# Side-chain replacements in a minibinder against a Flexistipes DUF86 protein

The surface that our binder covered, on a DUF86 domain-containing protein from Flexistipes, was a largely helical face with a loop alongside it. Nonpolar side chains lay there among acidic and basic ones. The binder was a helical miniprotein of 87 residues.

The target sequence was: MGKIDINFTLDFILKSIDLIEKRFSDINSGEDFLKNDENLEKFDSISMRLQAIGENIKNLYKNNPEILESIASRDYWSSIIKMREIISHHYINIDAGIVYDICKNELVELKEKIIEIKKRDRS

The starting binder was: GEEEREKFIKEFEEELKKLEGNFTEETIEKLAKEFKEKFKELIKKNPSYRFAFLVLKDMYLVLKKYGVSEELIEDFINAQVMAVLEQ

Structure prediction before any mutation:
Amino acid sequence: MGKIDINFTLDFILKSIDLIEKRFSDINSGEDFLKNDENLEKFDSISMRLQAIGENIKNLYKNNPEILESIASRDYWSSIIKMREIISHHYINIDAGIVYDICKNELVELKEKIIEIKKRDRS
Amino acid sequence: GEEEREKFIKEFEEELKKLEGNFTEETIEKLAKEFKEKFKELIKKNPSYRFAFLVLKDMYLVLKKYGVSEELIEDFINAQVMAVLEQ
């Protein structure tokens, strides 16, 4: 994967995290996602973005594992990639509690790691 | 709406049937590219994430009904998710 393609992928991930955070900002539990049509739109859009993040990390890891492994352990990146699998396997019944926990607990750390990768790649 | 979604899924199922069980990386990738473009046009007419998600769910269920492997289903669905997010 070339340098321009890597940077495009990292920017897509950062933009996706920002959009998730904006939509998540007024969600206070997994149950909140399901309470009305407006929140269901947030749930569906966030779920698609998480899946896309997981797929993009999977592809980046497949093609350029050294970029990711220099920042965090293999186990960390595997957990991000597995988040994609969980959401994909449950399209019929995506667990709103699991999506809530990912948004609440995982995105800040992921964002910081992607920013650090971009800093190192510029040198 | 619902009528456009039903027509789209019916067309998708008919194209999948034409493969007569020959579900390989090549055949599923070709189908995914074709339906990515059709899906983009469908969601332009119905621009909601709920609508897009329901179509994705229907396509997932059709693929599973015909015995497409989970790996190929994931590849197919991911292409369609990108169609939504590229809007």

Nothing here was measured: all structures were predicted, and each effect came from a computed assessment of the modelled interface.

At the outset, binder helices 3 and 4 made the contacts. Each step made a few replacements in the reference, meaning the best design so far, and they were carried forward only if the variant improved on it.

1. L56F with N78K was predicted to be severely damaging. Binder Leu56, on helix 3, had rested against target Met48, and binder Asn78, on helix 4, against target Glu55. The variant could not be placed reliably, so any crowding by the ring or poor fit of the long lysine remained conjecture.

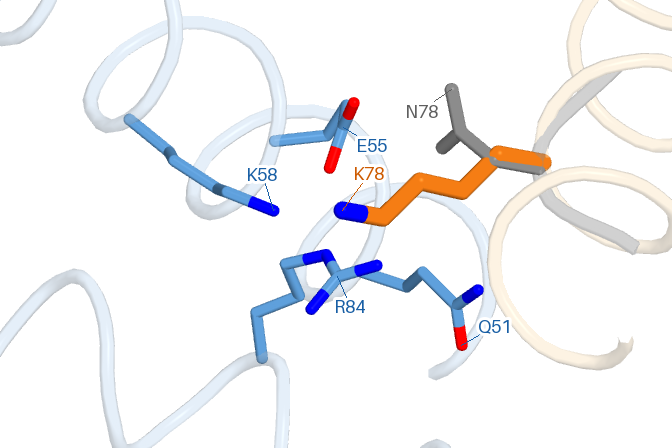
N78K is overlaid on the earlier pose near target Gln51, Glu55, Lys58 and Arg84, with the old side chain gray, the new one orange and target residues blue. Each close-up shows one of several predicted models, with close polar atoms joined by dashes; the discussion ignores those that don't recur across predictions.

2. Y49N, R50V and V84I together lowered predicted affinity. Binder Tyr49 and Arg50 had made backbone hydrogen bonds to target Glu41, the arginine also forming a salt bridge with target Asp44, while binder Val84 had touched target Met48. No dependable complex emerged, though valine's inability to keep that bridge offered one possible explanation.

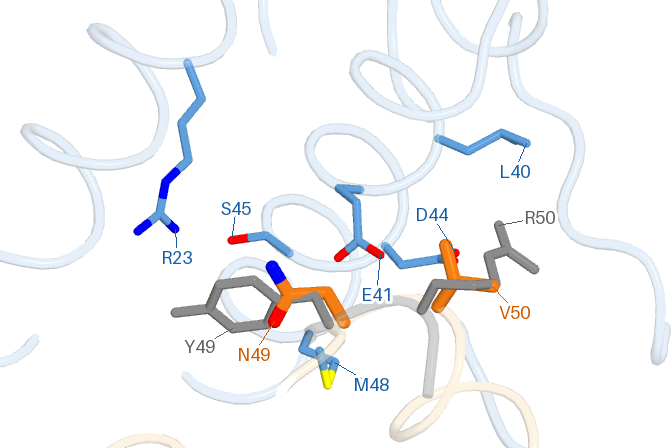
Y49N and R50V are shown with target Glu41, Asp44, Ser45 and Met48.

3. With E74D, M82G and L85A, all on helix 4, predicted affinity was far lower. Binder Glu74 had paired with target Arg84, Met82 had covered target Phe12, and Leu85 had met target Met48 and Arg49. The new arrangement was uncertain, but shortening all three plausibly sacrificed both polar reach and nonpolar burial.

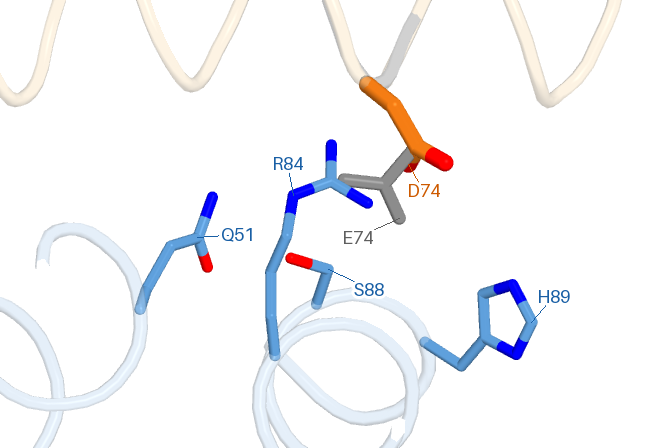
E74D is overlaid on the earlier pose beside target Gln51, Arg84, Ser88 and His89.

4. The pair R50K and I77V was predicted to be damaging. Binder Val77 still touched target Tyr91, as isoleucine had. Binder Lys50 kept the backbone hydrogen bond to target Glu41 but lost the salt bridge to Asp44, suggesting that arginine's reach and forked tip mattered beyond its charge.

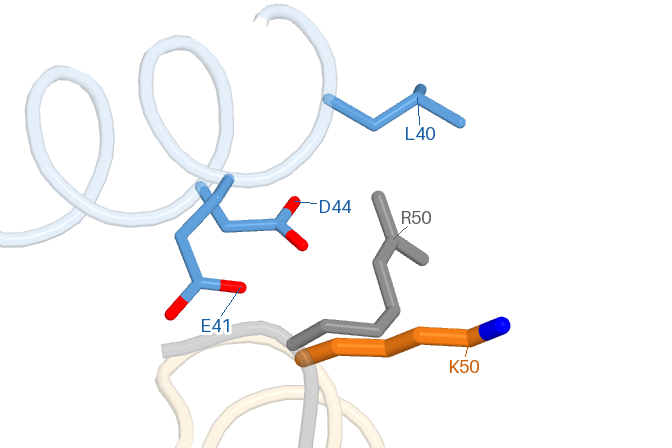
R50K appears with target Leu40, Glu41 and Asp44.

5. E14K, F53Y and E74Q gave higher predicted affinity, and this variant became the reference. Binder position 14, on helix 1, made no lasting contact. At position 53, the ring stayed against target Asp44 but exchanged Met48, Tyr91 and Ile94 for Ile87. Binder Gln74 lay against target Arg84 and Glu85, giving up the salt bridge and a hydrogen bond to target Ser88. Elsewhere, binder Tyr49 gained contact with target Asp44 and Met48, while binder Tyr60 left target Tyr91. A neutral amide may have suited these mixed charges, but no replacement was tested alone.

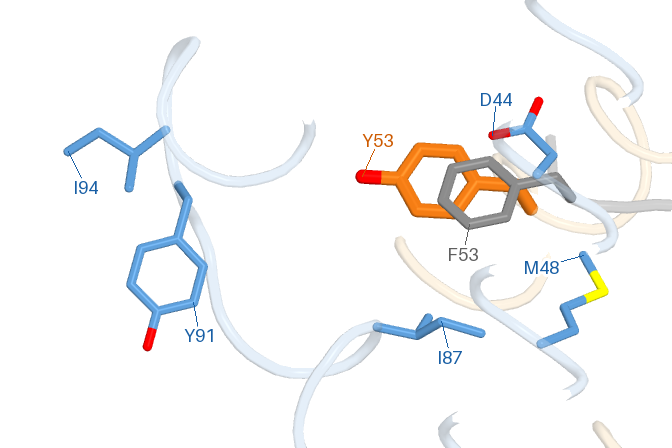
F53Y is shown among target Asp44, Met48, Ile87, Tyr91 and Ile94.

6. Q74N plus L85Y was predicted to be highly damaging, and the binder's placement became unreliable. Asparagine may have fallen short of target Arg84 and Glu85, or tyrosine may have been too bulky for leucine's place against target Met48 and Arg49.

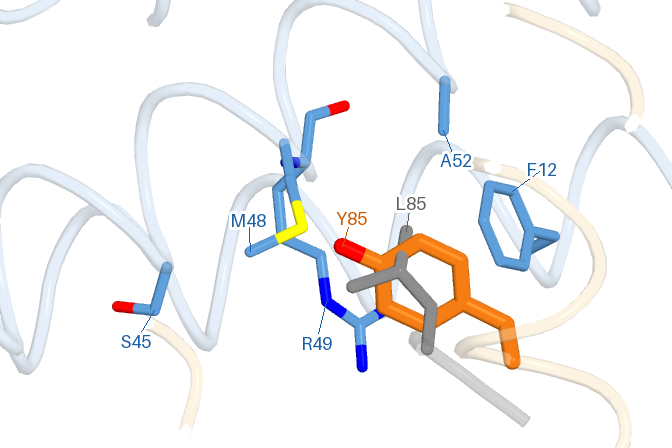
L85Y appears beside target Phe12, Met48, Arg49 and Ala52.

7. Predicted affinity was lower after E11K and Y53E. Binder position 11, on helix 1, stayed out of the interface. Binder Glu53 lost the ring's contact with target Ile87 and put a negative charge beside target Asp44, while binder Leu56 lost target Met48. Repulsion and poorer packing were both plausible costs.

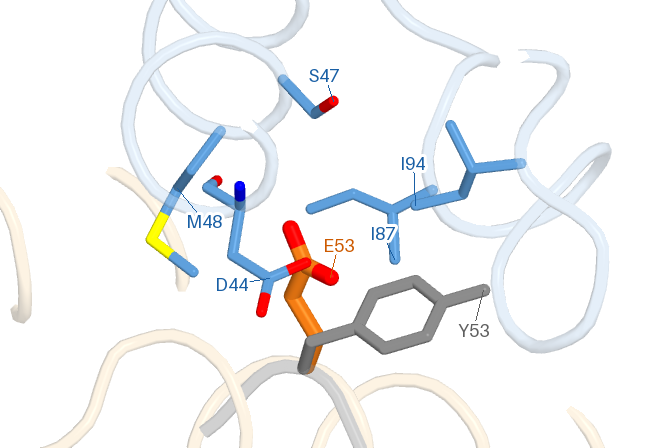
Y53E is shown with target Asp44, Ser47, Met48 and Ile87.

8. K33E with V55S was predicted to be strongly advantageous, and both entered the reference. Neither position, on helices 2 and 3 respectively, touched the target consistently before or after. New contacts appeared elsewhere: binder Ala52 with target Met48, binder Tyr53 with target Ser47, and binder Lys64 with target His89. Binder Tyr49 let go of target Met48. Helix 3 may have settled differently, but direct contacts did not explain the gain or reveal which replacement caused it.

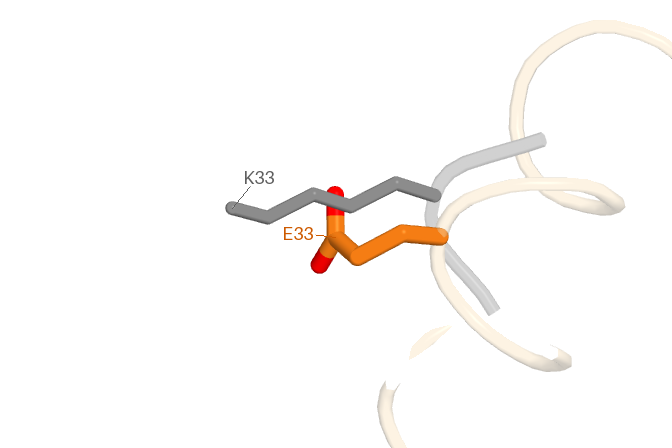
K33E is shown with no target residue near enough to be drawn.

9. K57Y and E71Y made predicted affinity much lower, leaving no trustworthy complex. Binder Lys57, on helix 3, had hydrogen-bonded to the backbone of target Ser88 and His90 and formed a salt bridge with Asp95, whereas binder Glu71 had only grazed target Arg84. Losing the lysine's charged tip therefore seemed the likelier cause.

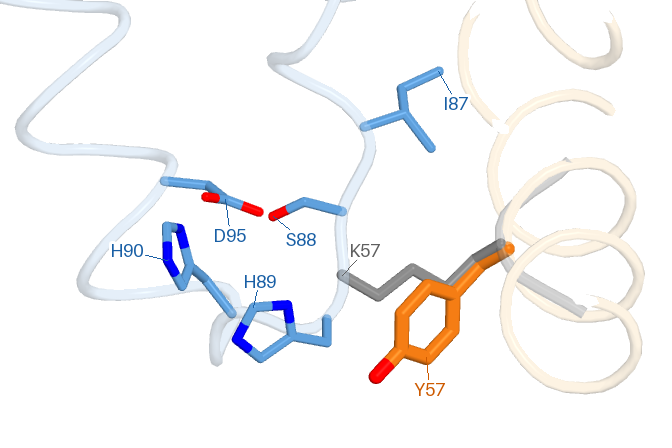
K57Y is overlaid on the earlier pose near target Ser88, His89, His90 and Asp95.

10. Q74F with N78M was predicted to be very damaging. In the reference, both binder amides had hydrogen-bonded to target Gln51. Gln74 had also bonded to the backbone of target Ile87, and Asn78 to target Glu55 and the Arg84 backbone. The variant's position was unresolved, but nonpolar side chains presumably could not sustain this network.

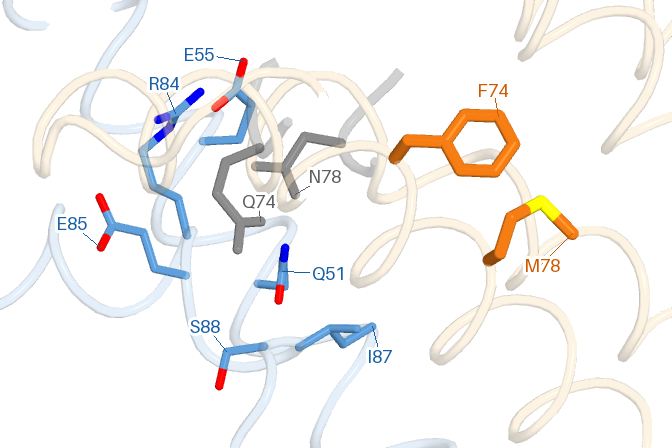
Q74F and N78M are overlaid on the earlier pose with target Gln51, Glu55, Arg84 and Ile87.

11. After L61K, E71M and Q74K, predicted affinity was far lower. Binder Lys61 newly touched target His89, and binder Met71 made no lasting contact. Binder Lys74 gained a salt bridge with target Glu85, but glutamine's hydrogen bonds vanished, as did the bond from binder Asn78 to the target Arg84 backbone. The new charge pair apparently could not compensate.

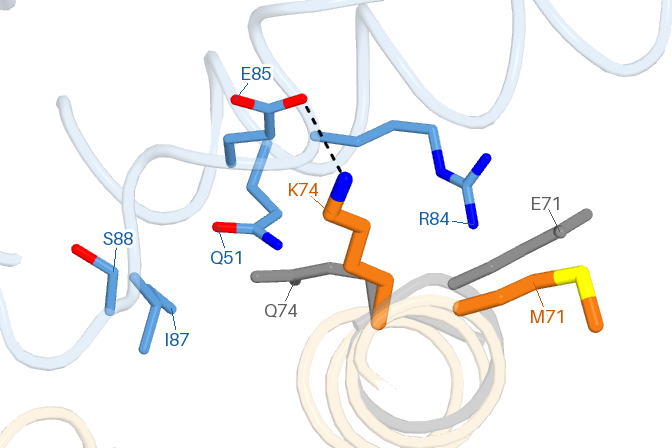
Q74K and E71M appear with target Gln51, Arg84, Glu85 and Ile87.

12. I77T and M82L were predicted to be severely damaging together. Binder position 77 made only glancing contact either way. Binder Leu82 kept target Ala52 but traded Phe12 for Glu55, and binder Lys57 lost its hydrogen bonds to the target loop. Methionine's reach may have mattered, although the polar threonine could also have disturbed packing.

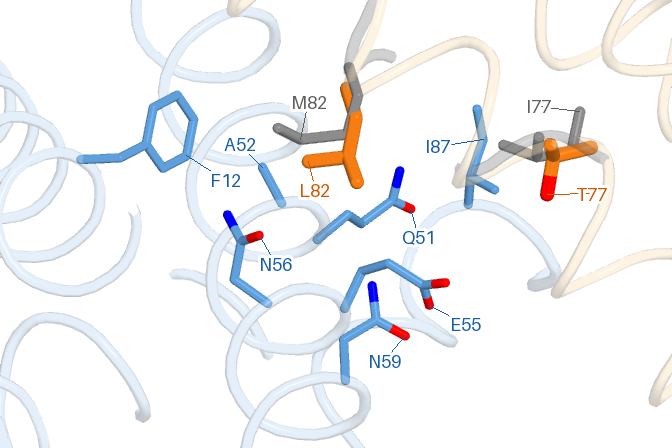
M82L and I77T are shown with target Phe12, Ala52, Glu55 and Ile87.

13. Much lower predicted affinity followed V81M and L85Q. Binder Val81 and Leu85 had both pressed against target Met48, with the leucine also reaching target Phe12 and Arg49. Without a reliable model of the variant, crowding at 81 and polarity at 85 remained only candidate explanations.

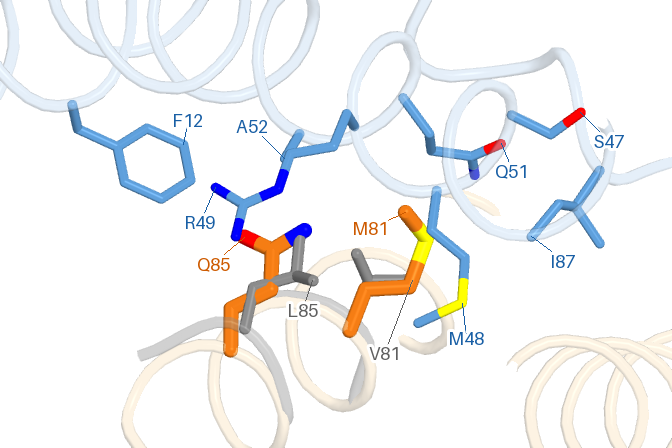
L85Q and V81M are overlaid on the earlier pose near target Phe12, Met48, Arg49 and Ala52.

14. The combination Y53I, L61A and L85A was predicted to be highly damaging. Binder Ile53 gained target Met48 but lost Phe43 and Ser47, while binder position 61 stayed out of contact. Binder Ala85 lost target Met48 and merely brushed Phe12, Arg49 and Ala52. Hydrogen bonds to target Glu41 and His90 also disappeared, suggesting that smaller side chains loosened the wider fit.

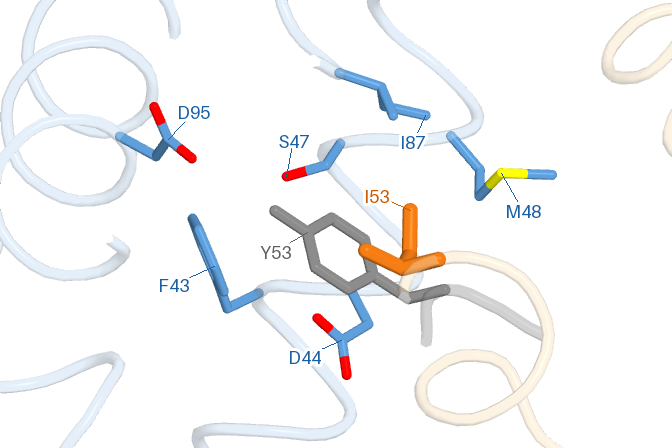
Y53I appears among target Phe43, Asp44, Ser47, Met48 and Ile87.

15. R50A with Y53K left predicted affinity far lower. Binder Ala50 lost the salt bridge to target Asp44 and the backbone hydrogen bonds. Binder Lys53 formed its own bridge to that aspartate but lacked tyrosine's contacts with target Phe43 and Ile87. Relocating the positive charge seemed a poor substitute for the original pair.

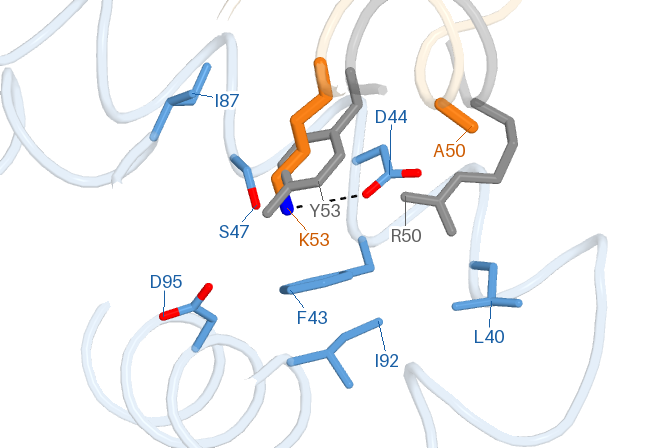
Y53K and R50A are shown with target Phe43, Asp44, Ser47 and Ile87.

16. S48Y, Y60T and L85E were predicted to be very damaging, and no placement was convincing. Binder Ser48, in a loop, had only skimmed target Glu41, but binder Tyr60 had lain against target Ser88 and His89, hydrogen-bonding to the latter. Losing that ring may have hurt, as may putting a charge beside target Phe12 and Met48, even with Arg49 nearby.

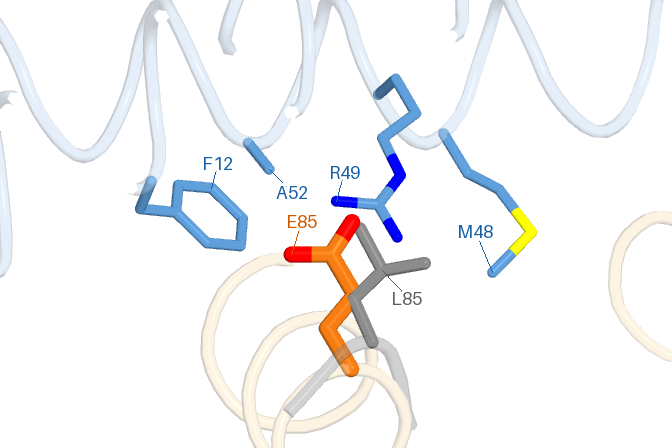
L85E is overlaid on the earlier pose with target Phe12, Met48, Arg49 and Ala52.

17. Predicted affinity was much lower with K64M, E71R and Q74E. Binder Lys64 had touched target His89, and binder Glu71 had scarcely reached target Arg84. The new contacts could not be established, but glutamate at 74 would lack glutamine's hydrogen-bond donor and might repel target Glu85.

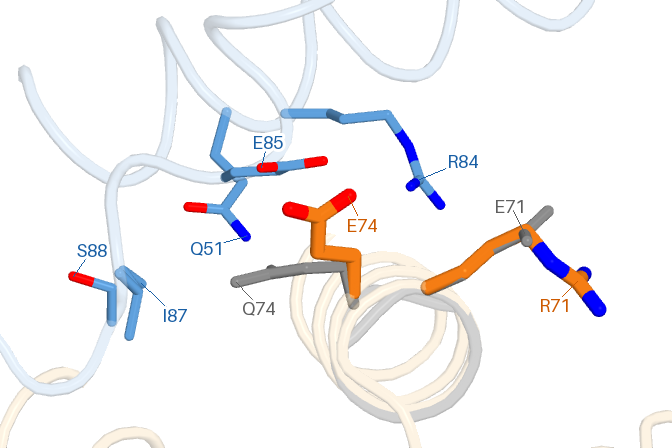
Q74E and E71R are overlaid on the earlier pose near target Gln51, Arg84, Glu85 and Ile87.

18. E71Y with L85I was predicted to be damaging. Binder Tyr71 lost a marginal contact with target Arg84, while binder Ile85 kept leucine's partners, target Phe12, Met48 and Arg49. A like-charge approach between binder Asp75 and target Glu55 even disappeared, so the contacts did not explain the decline.

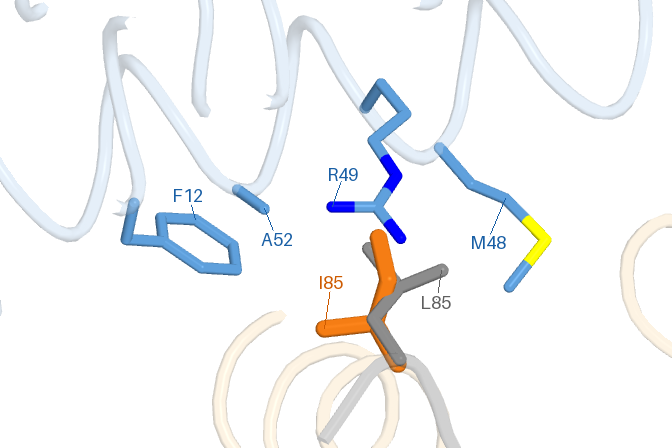
L85I appears beside target Phe12, Met48, Arg49 and Ala52.

The best design overall came from step 8. It carried E14K, K33E, F53Y, V55S and E74Q, with a confidently modelled interface and far higher predicted affinity than the start.

Its sequence was: GEEEREKFIKEFEKELKKLEGNFTEETIEKLAEEFKEKFKELIKKNPSYRFAYLSLKDMYLVLKKYGVSEELIQDFINAQVMAVLEQ

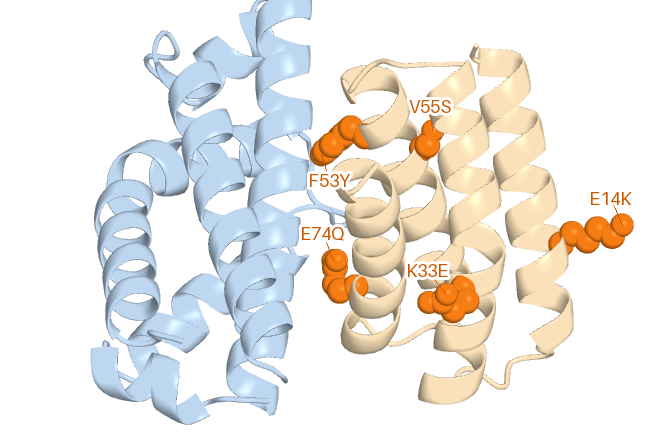
The whole final complex is shown with the target pale blue, the binder pale orange and the side chains that differ from the start as orange spheres.

So what did this target want from a binder? Because replacements came in groups, each preference was an inference. On binder helix 3, the predictions favored arginine at 50 beside target Asp44 and an aromatic ring at 53, with tyrosine spanning target Phe43, Asp44, Ser47 and Ile87. They also favored lysine at 57 and tyrosine at 60 for hydrogen bonds to the target loop. Outside the direct interface, they favored binder Glu33 and Ser55 as a pair.

On helix 4, the predictions favored neutral amides, Gln74 and Asn78, for the polar network around target Gln51. Further along, they favored closely fitted nonpolar side chains: binder Val81, Met82, Val84 and Leu85, joined by Leu56 from helix 3, over the patch formed by target Met48 and Phe12. They argued against shrinking, enlarging or adding polarity to that cluster, against placing an acid beside target Asp44, and against trading established hydrogen bonds for a new salt bridge.